# Design review: a minibinder for a Pseudonocardiaceae immunity protein 35 domain-containing protein

Target sequence: MIRVYQPWPTPVRAACYTEPAVLPEIDAWVDRLREQGLVPPDVDFVIRDGGGGPVGVLDDHEGEHELHPAGFLVFGRGKLRVLDESAFFGQYHDPAREEI

Starting binder: RRRRLLEELRAIARGLKRSSPHPEAYEEDIQAVDELLDDIEGGRSGAVVHTFVPKPPPPNIAIRLIYKIIAAFSRNEDDEAEEYLERLRRELQ

Folding the sequences together gives this model.
């Protein structure tokens, strides 16, 4: 068994696009991560009008990644990612909601 | 009150790391916990950004309680965090 000692899952920080008012707060969070040197300086987050409401766009070296309602902007291991709701909860759980 | 509880939680987390047979194997994971506690102590936790952990939940109940306490503090639910910290103390006796 490769796990002879107790595992520590690596936590992530994430913000959910629950409503348009959250997008400026997510943008401010990305600004703080850049100021702290936790993401590369060329990583950017912008808010665009998508015609059906505002959309967040994470722009990194791999391209543009759209943050749509119910989606998550996820920070972990020095990297920002965009995951939709089902992909996010397929990989992560909220410890505050865990029954113990 | 909050500062004392966070100092205790940090000491518990570091103690669990030091007692593992290969503490360096989880160094990145333990550092991530320290960074979360630093953010909470610095008031950088917020209503929008929350802490999540990978599935599946760890089998060790003490580790699960640590993350639950962190999540409660990050949401400014300090009474709830203290209740889980009391449970964590009992688990470690």
């Amino acid at each position: 068994m490769i796990r002879v000692y107790q595992p520590w899952p690596t936590p992530v920080r994430a913000a959910c696009y629950t409503e348009p008012a959250v997008l400026p707060e997510i943008d401010a969070w990305v600004d703080r991560l850049r100021e702290q040197g936790l993401v590369p300086p060329d990583v950017d987050f912008v808010i665009r009008d998508g015609g059906g409401g505002p959309v967040g766009v994470l722009d990194d070296h791999e391209g543009e990644h759209e943050l749509h309602p119910a989606g998550f902007l996820v920070f972990g291991r020095g990297k920002l990612r965009v995951l939709d709701e089902s992909a996010f909860f397929g990989q992560y759980h909220d410890p505050a909601r865990e029954e113990i | 009150r909050r500062r004392r509880l966070l100092e205790e939680l940090r000491a518990i987390a570091r103690g669990l790391k030091r007692s593992s047979p290969h503490p360096e194997a989880y160094e990145e994971d333990i550092q991530a916990v320290d960074e979360l506690l630093d953010d909470i102590e610095g008031g950088r936790s917020g209503a929008v950004v929350h802490t999540f952990v990978p599935k599946p939940p760890p089998p060790n109940i003490a580790i699960r309680l640590i993350y639950k306490i962190i999540a409660a503090f990050s949401r400014n639910e300090d009474d709830e965090a203290e209740e889980y910290l009391e449970r964590l103390r009992r688990e470690l006796q």

All structures and binding outcomes here are computed predictions, and none has been checked by experiment.

## P54Y/I63W

Binder loop residue Pro54 rests against target Pro9, Thr10 and Tyr92, while Ile63 in binder helix 3 meets target Gln6 and Trp8. Swapping in P54Y/I63W is predicted to leave a much weaker binder, so the starting design remains the incumbent.

Tyr54 trades target Thr10 for Gln91, and Trp63 finds no lasting partner. Binder Leu16, Asp29 and Ile30 lose target Trp8, which instead meets binder Pro58 and Pro59. The larger rings may disturb this packing, though either could be responsible.

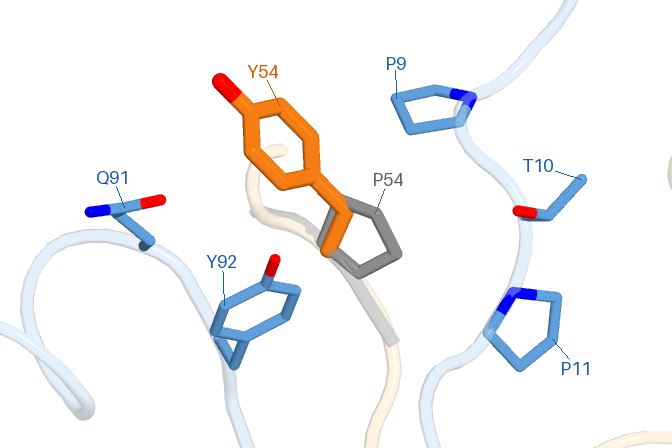
P54Y, with the old side chain gray, the new one orange, and target residues including Pro9, Gln91 and Tyr92 blue. The close-ups each come from a single predicted structure, whose polar contacts are dashed; some don't hold up in repeat predictions, and the text doesn't count them.

## T51L/A72L

Thr51 in the binder's strand only grazes target Pro11, Val12, Asp94 and Pro95, and Ala72 in binder helix 3 has no stable contact. The T51L/A72L mutant is predicted to bind more tightly and becomes the incumbent.

Leu51 settles against target Pro11 and Pro95, and Leu72 reaches target Ala96. Covering these nonpolar residues plausibly outweighs a lost hydrogen bond from binder Lys68 to the target Pro95 backbone.

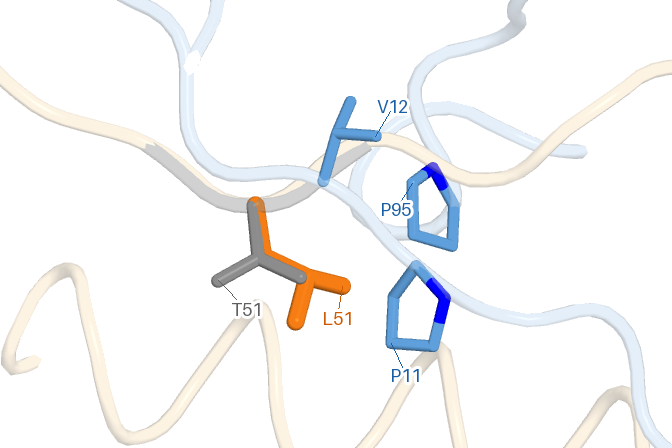
T51L beside target Pro11, Val12 and Pro95.

## I30L

Ile30 in binder helix 2 leans on target Trp8. I30L is worth noting because it leaves predicted binding essentially unmoved, and the incumbent stays.

Leu30 loses that contact, while binder Tyr26 picks up target Pro7. The Ile30 contact therefore seems dispensable or easily offset.

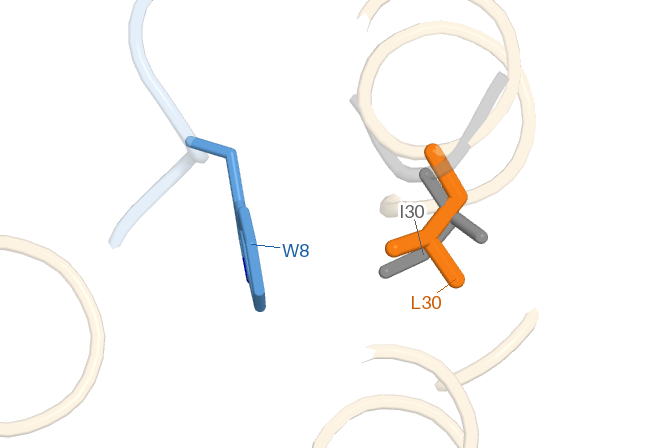
I30L beside target Trp8.

## I40V/P56N

Neither Ile40 in binder helix 2 nor Pro56 in a binder loop holds a target contact. For I40V/P56N, we expect stronger binding than the incumbent's, and both replacements carry forward.

The new residues make no steady contact either. Binder Phe52 gains target His93, while binder Val53, Pro57 and Pro59 lose target Pro9, His93 and Gln6, respectively. Removing a proline might let the loop relax, but the contacts do not explain the gain.

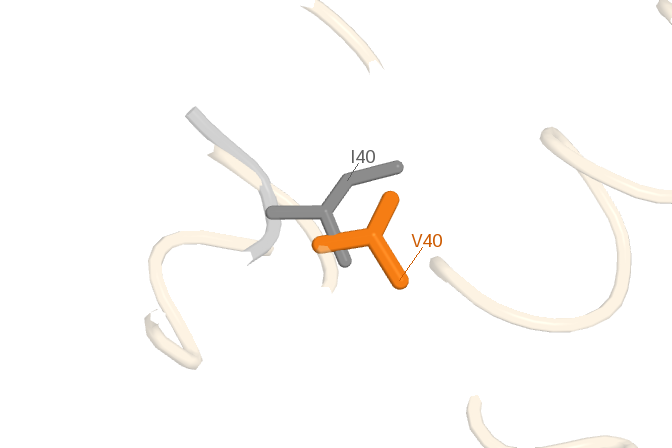
I40V, with no target residue near enough to draw.

## I61W/A71L

In binder helix 3, Ile61 touches target Ile100, and Ala71 lies against target Pro95 and Ala96. With I61W/A71L, predicted binding strength shrinks sharply, and the mutant is dropped.

Neither new side chain keeps a stable contact, and the salt bridge from binder Arg64 to target Glu98 breaks. Added bulk probably stops the helix from seating closely.

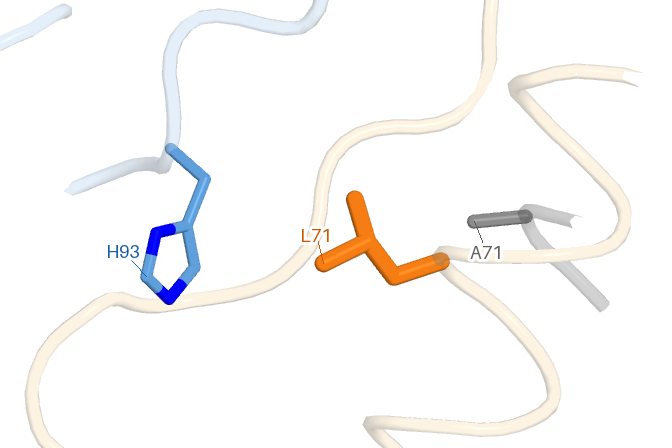
A71L near target His93, with the old binder overlaid on the new pose.

## Y67N

Tyr67 in binder helix 3 contacts target Trp8, Pro9, Pro11 and Pro95 and hydrogen-bonds to the Pro9 backbone. Swapping in Y67N is predicted to give a stronger binder, which becomes the incumbent.

Asn67 retains only target Pro95, so the contacts alone do not explain the improvement. Perhaps the tyrosine ring crowds the interface despite its many partners.

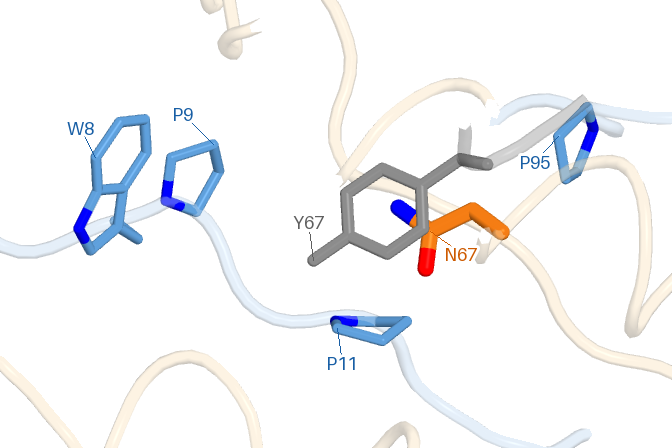
Y67N among target Trp8, Pro9, Pro11 and Pro95.

## R89K

Arg89 in binder helix 4 has no regular partner on the target. The R89K mutant is modelled to bind about as tightly as the incumbent and is not kept.

Lys89 preserves the charge and also stays off the target. Binder Lys68 loses its hydrogen bond to the target Pro95 backbone at no apparent cost.

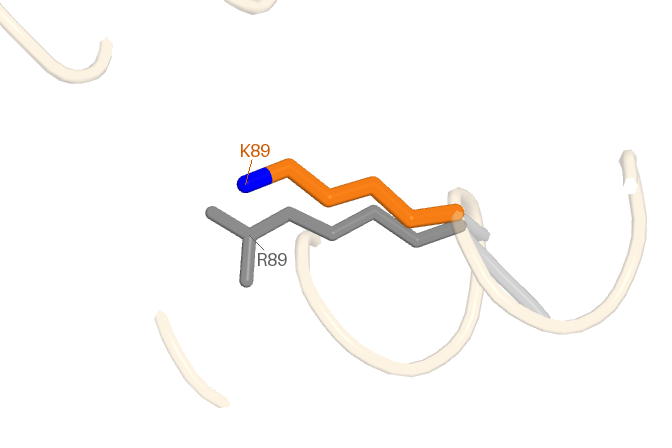
R89K, with no target residue within drawing range.

## R14E/G15A

Arg14 and Gly15 in binder helix 1 make no sustained target contact. R14E/G15A merits a look because it does not shift predicted binding, and the incumbent stands.

Glu14 and Ala15 remain unengaged, which probably explains why even a charge reversal is tolerated.

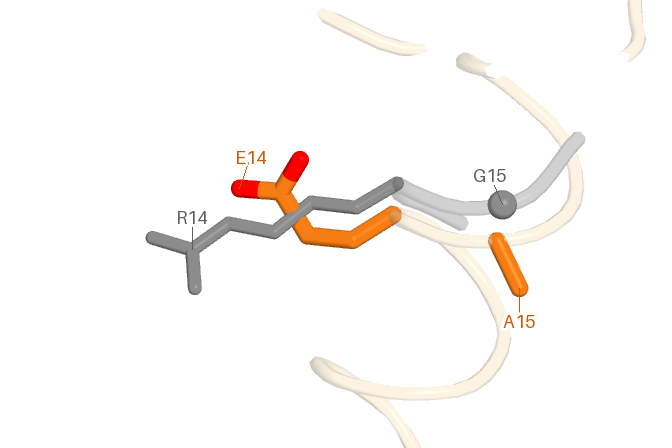
R14E/G15A, with no target residue close enough to show.

## H22N

Binder loop residue His22 lies against target Trp8 in the incumbent. For H22N, we expect binding on par with the incumbent's, and histidine stays.

The smaller Asn22 only brushes Trp8, suggesting that this ring contact contributes little.

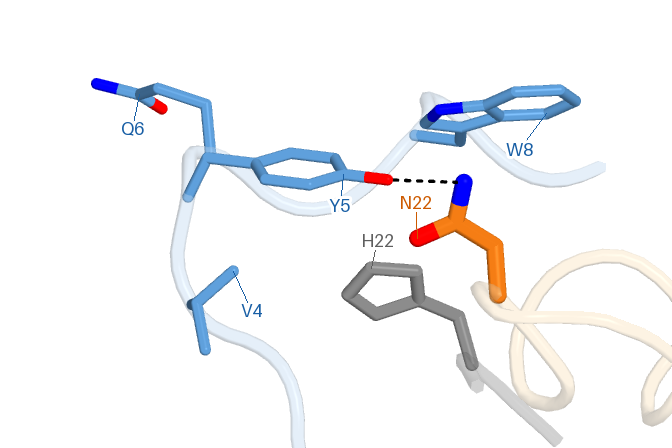
H22N near target Val4, Tyr5, Gln6 and Trp8.

## E28L/K68R

Glu28 in binder helix 2 touches target Pro11 and Gly76 and hydrogen-bonds to the target Arg77 backbone. Lys68 in binder helix 3 bonds to the backbone of target Pro95, Ala96 and Glu98 and lies along Ile100. With E28L/K68R, computed binding strength falls steeply, and neither replacement is kept.

Leu28 contacts target Thr10 and Pro11, but its side chain cannot hydrogen-bond. Arg68 still touches target Ala96 but no longer bonds to it. Binder Gln31 and Arg87 also lose their bonds to target Arg13 and Ile100. These polar losses plausibly account for the drop.

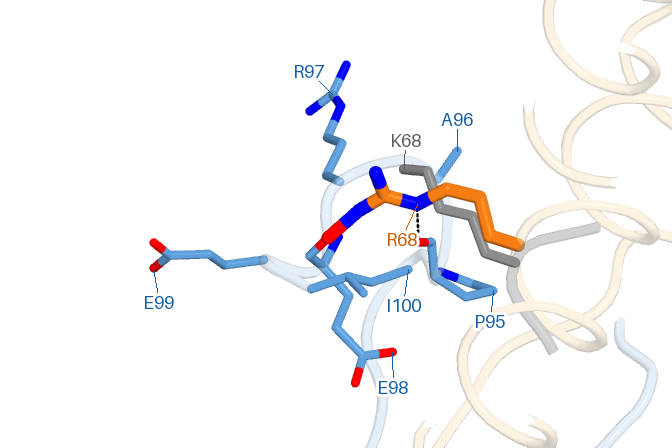
K68R beside target residues Pro95 through Ile100.

## R14E/N76G

Binder Arg14 in helix 1 and Asn76 in a loop both lack steady target contacts. Swapping in R14E/N76G is predicted to leave an equally good binder, so the incumbent remains.

Neither new residue engages the target, consistent with both positions being peripheral.

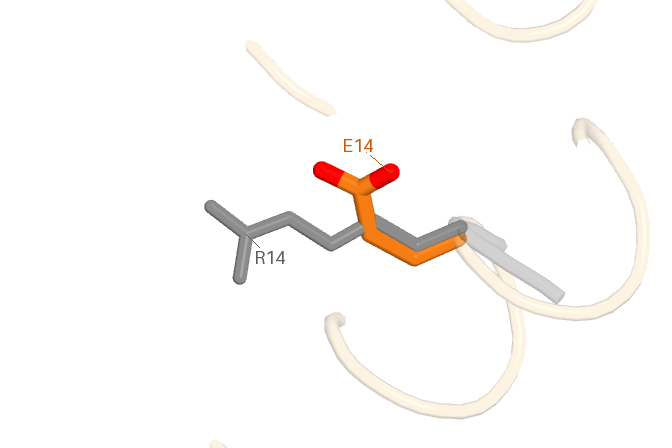
R14E, with no target residue near enough to appear.

## P21S

Binder loop residue Pro21 has no lasting target contact in the incumbent. The P21S mutant is predicted to bind about as tightly and is set aside.

Ser21 is likewise unengaged. Binder His22 and Pro59 gain interactions with target Trp8, while binder Lys55 loses target Tyr92, apparently to little net effect.

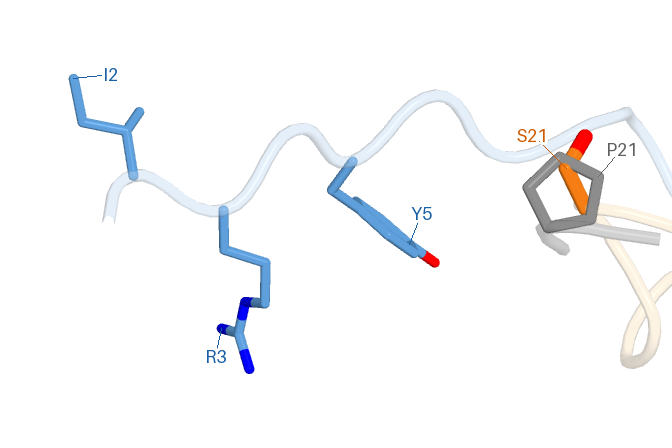
P21S near target Ile2, Arg3 and Tyr5.

## L51V/R64K

Leu51 in the binder's strand covers target Pro11. Arg64 in binder helix 3 forms a salt bridge with target Glu98 and touches Ile100. L51V/R64K deserves attention because it impairs predicted binding, and it is not adopted.

Val51 merely skims the target around Pro11, and Lys64 loses the salt bridge and hardly reaches Ile100. Both side chains may be too short, though their effects cannot be separated.

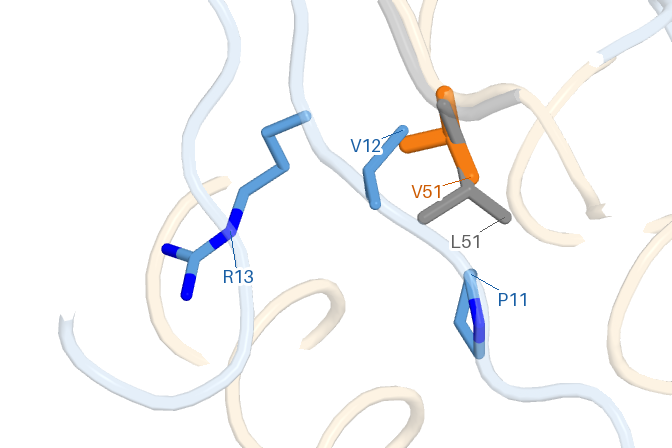
L51V beside target Pro11, Val12 and Arg13.

## H22F/V53Y

Binder His22 touches target Trp8, while binder loop residue Val53 pairs its backbone with target His93 and contacts His93 and Pro95. For H22F/V53Y, we expect far weaker binding, so the incumbent holds.

Phe22 keeps Trp8, and Tyr53 keeps valine's partners while adding target Pro11 and another hydrogen bond to His93. These contacts leave the loss unexplained, although strain from fitting a larger ring is possible.

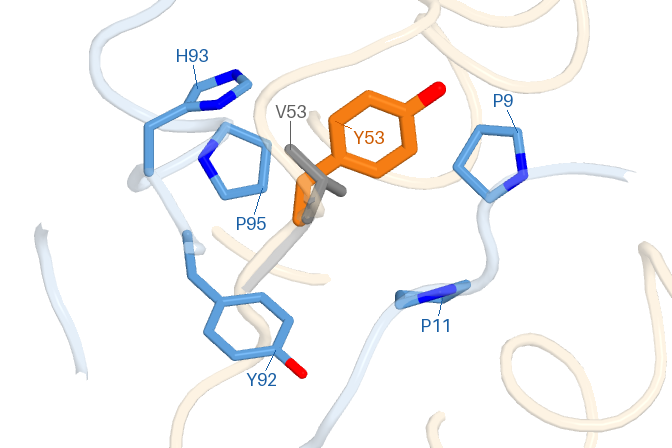
V53Y among target Pro9, Pro11, Tyr92, His93 and Pro95.

## P21W/E28L

Binder Pro21 has no steady partner, whereas binder Glu28 meets target Pro11, Gly76 and the Arg77 backbone. With P21W/E28L, predicted binding strength shrinks greatly, and the mutant is discarded.

Trp21 only grazes target Tyr5. Leu28 again sits on target Thr10 and Pro11 without the Arg77 bond, and binder Gln31 again loses target Arg13. The repetition casts suspicion on E28L, though it is never tested alone.

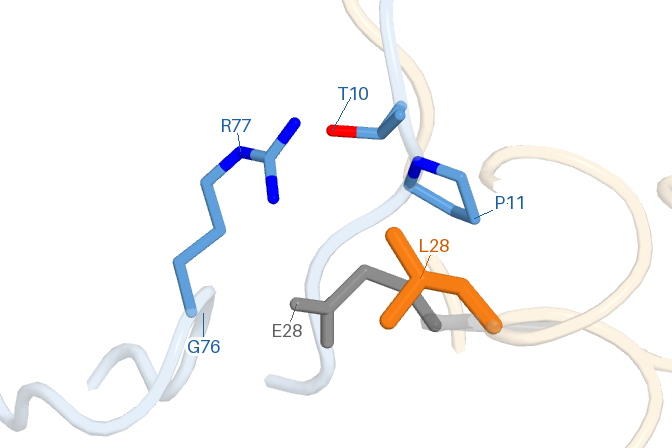
E28L beside target Thr10, Pro11, Gly76 and Arg77.

## A71F

Ala71 in binder helix 3 sits against target Pro95 and Ala96. Swapping in A71F is predicted to weaken binding, so alanine stays.

Phe71 adds target Asp94, but binder Phe52 loses target His93, and binder Asn67 and Lys68 lose their interactions with target Pro95. Together with the earlier mutant containing Leu71, this suggests there is little room here.

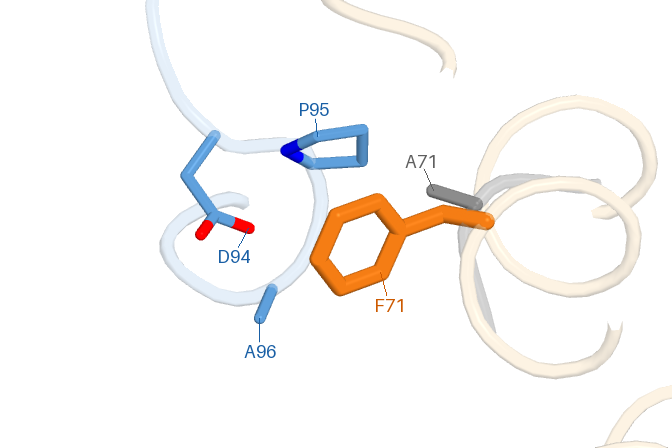
A71F against target Asp94, Pro95 and Ala96.

## Final design: I40V/T51L/P56N/Y67N/A72L

The best design is predicted to bind far more strongly than the starting binder, and its interface is modelled with confidence.

Final sequence: RRRRLLEELRAIARGLKRSSPHPEAYEEDIQAVDELLDDVEGGRSGAVVHLFVPKNPPPNIAIRLINKIIALFSRNEDDEAEEYLERLRRELQ

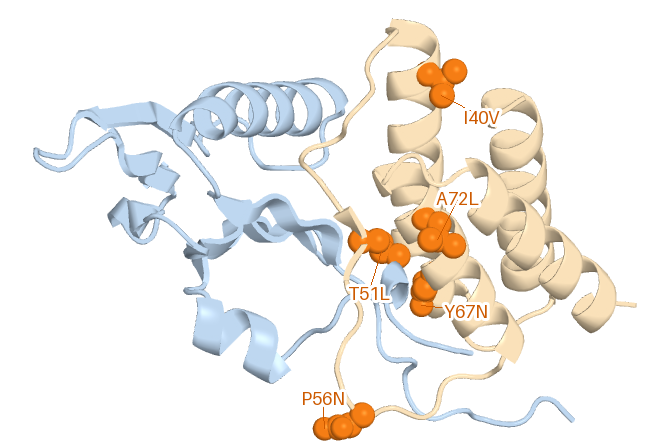
The final complex, with the target pale blue, the binder pale orange and side chains that differ from the start as orange spheres.

## What this target wants from a binder

The predictions favor an extended segment in which binder His50, Phe52, Val53 and Lys55 pair backbones with target Ala14, Val12, His93 and Gln91. Nonpolar packing accompanies it, with Phe52 reaching target Phe88 and the jointly introduced Leu51 and Leu72 covering target Pro11 and Ala96.

Along binder helix 3, they favor compact Asn67 and Ala71 against target Pro95, Arg64 paired with target Glu98, and Lys68 bonding to the nearby target backbone. Binder position 28 appears to need a hydrogen-bonding side chain such as glutamate.

They disfavor bulk at binder position 71, shortening positions 51 and 64 together, and the aromatic pairs tried at 54/63 and 22/53. Binder positions 14, 15, 76 and 89 tolerate the replacements tried. Extra contacts alone are a poor guide to predicted binding here, since Phe71 touches more of the target and fares worse, while Asn67 touches less and fares better.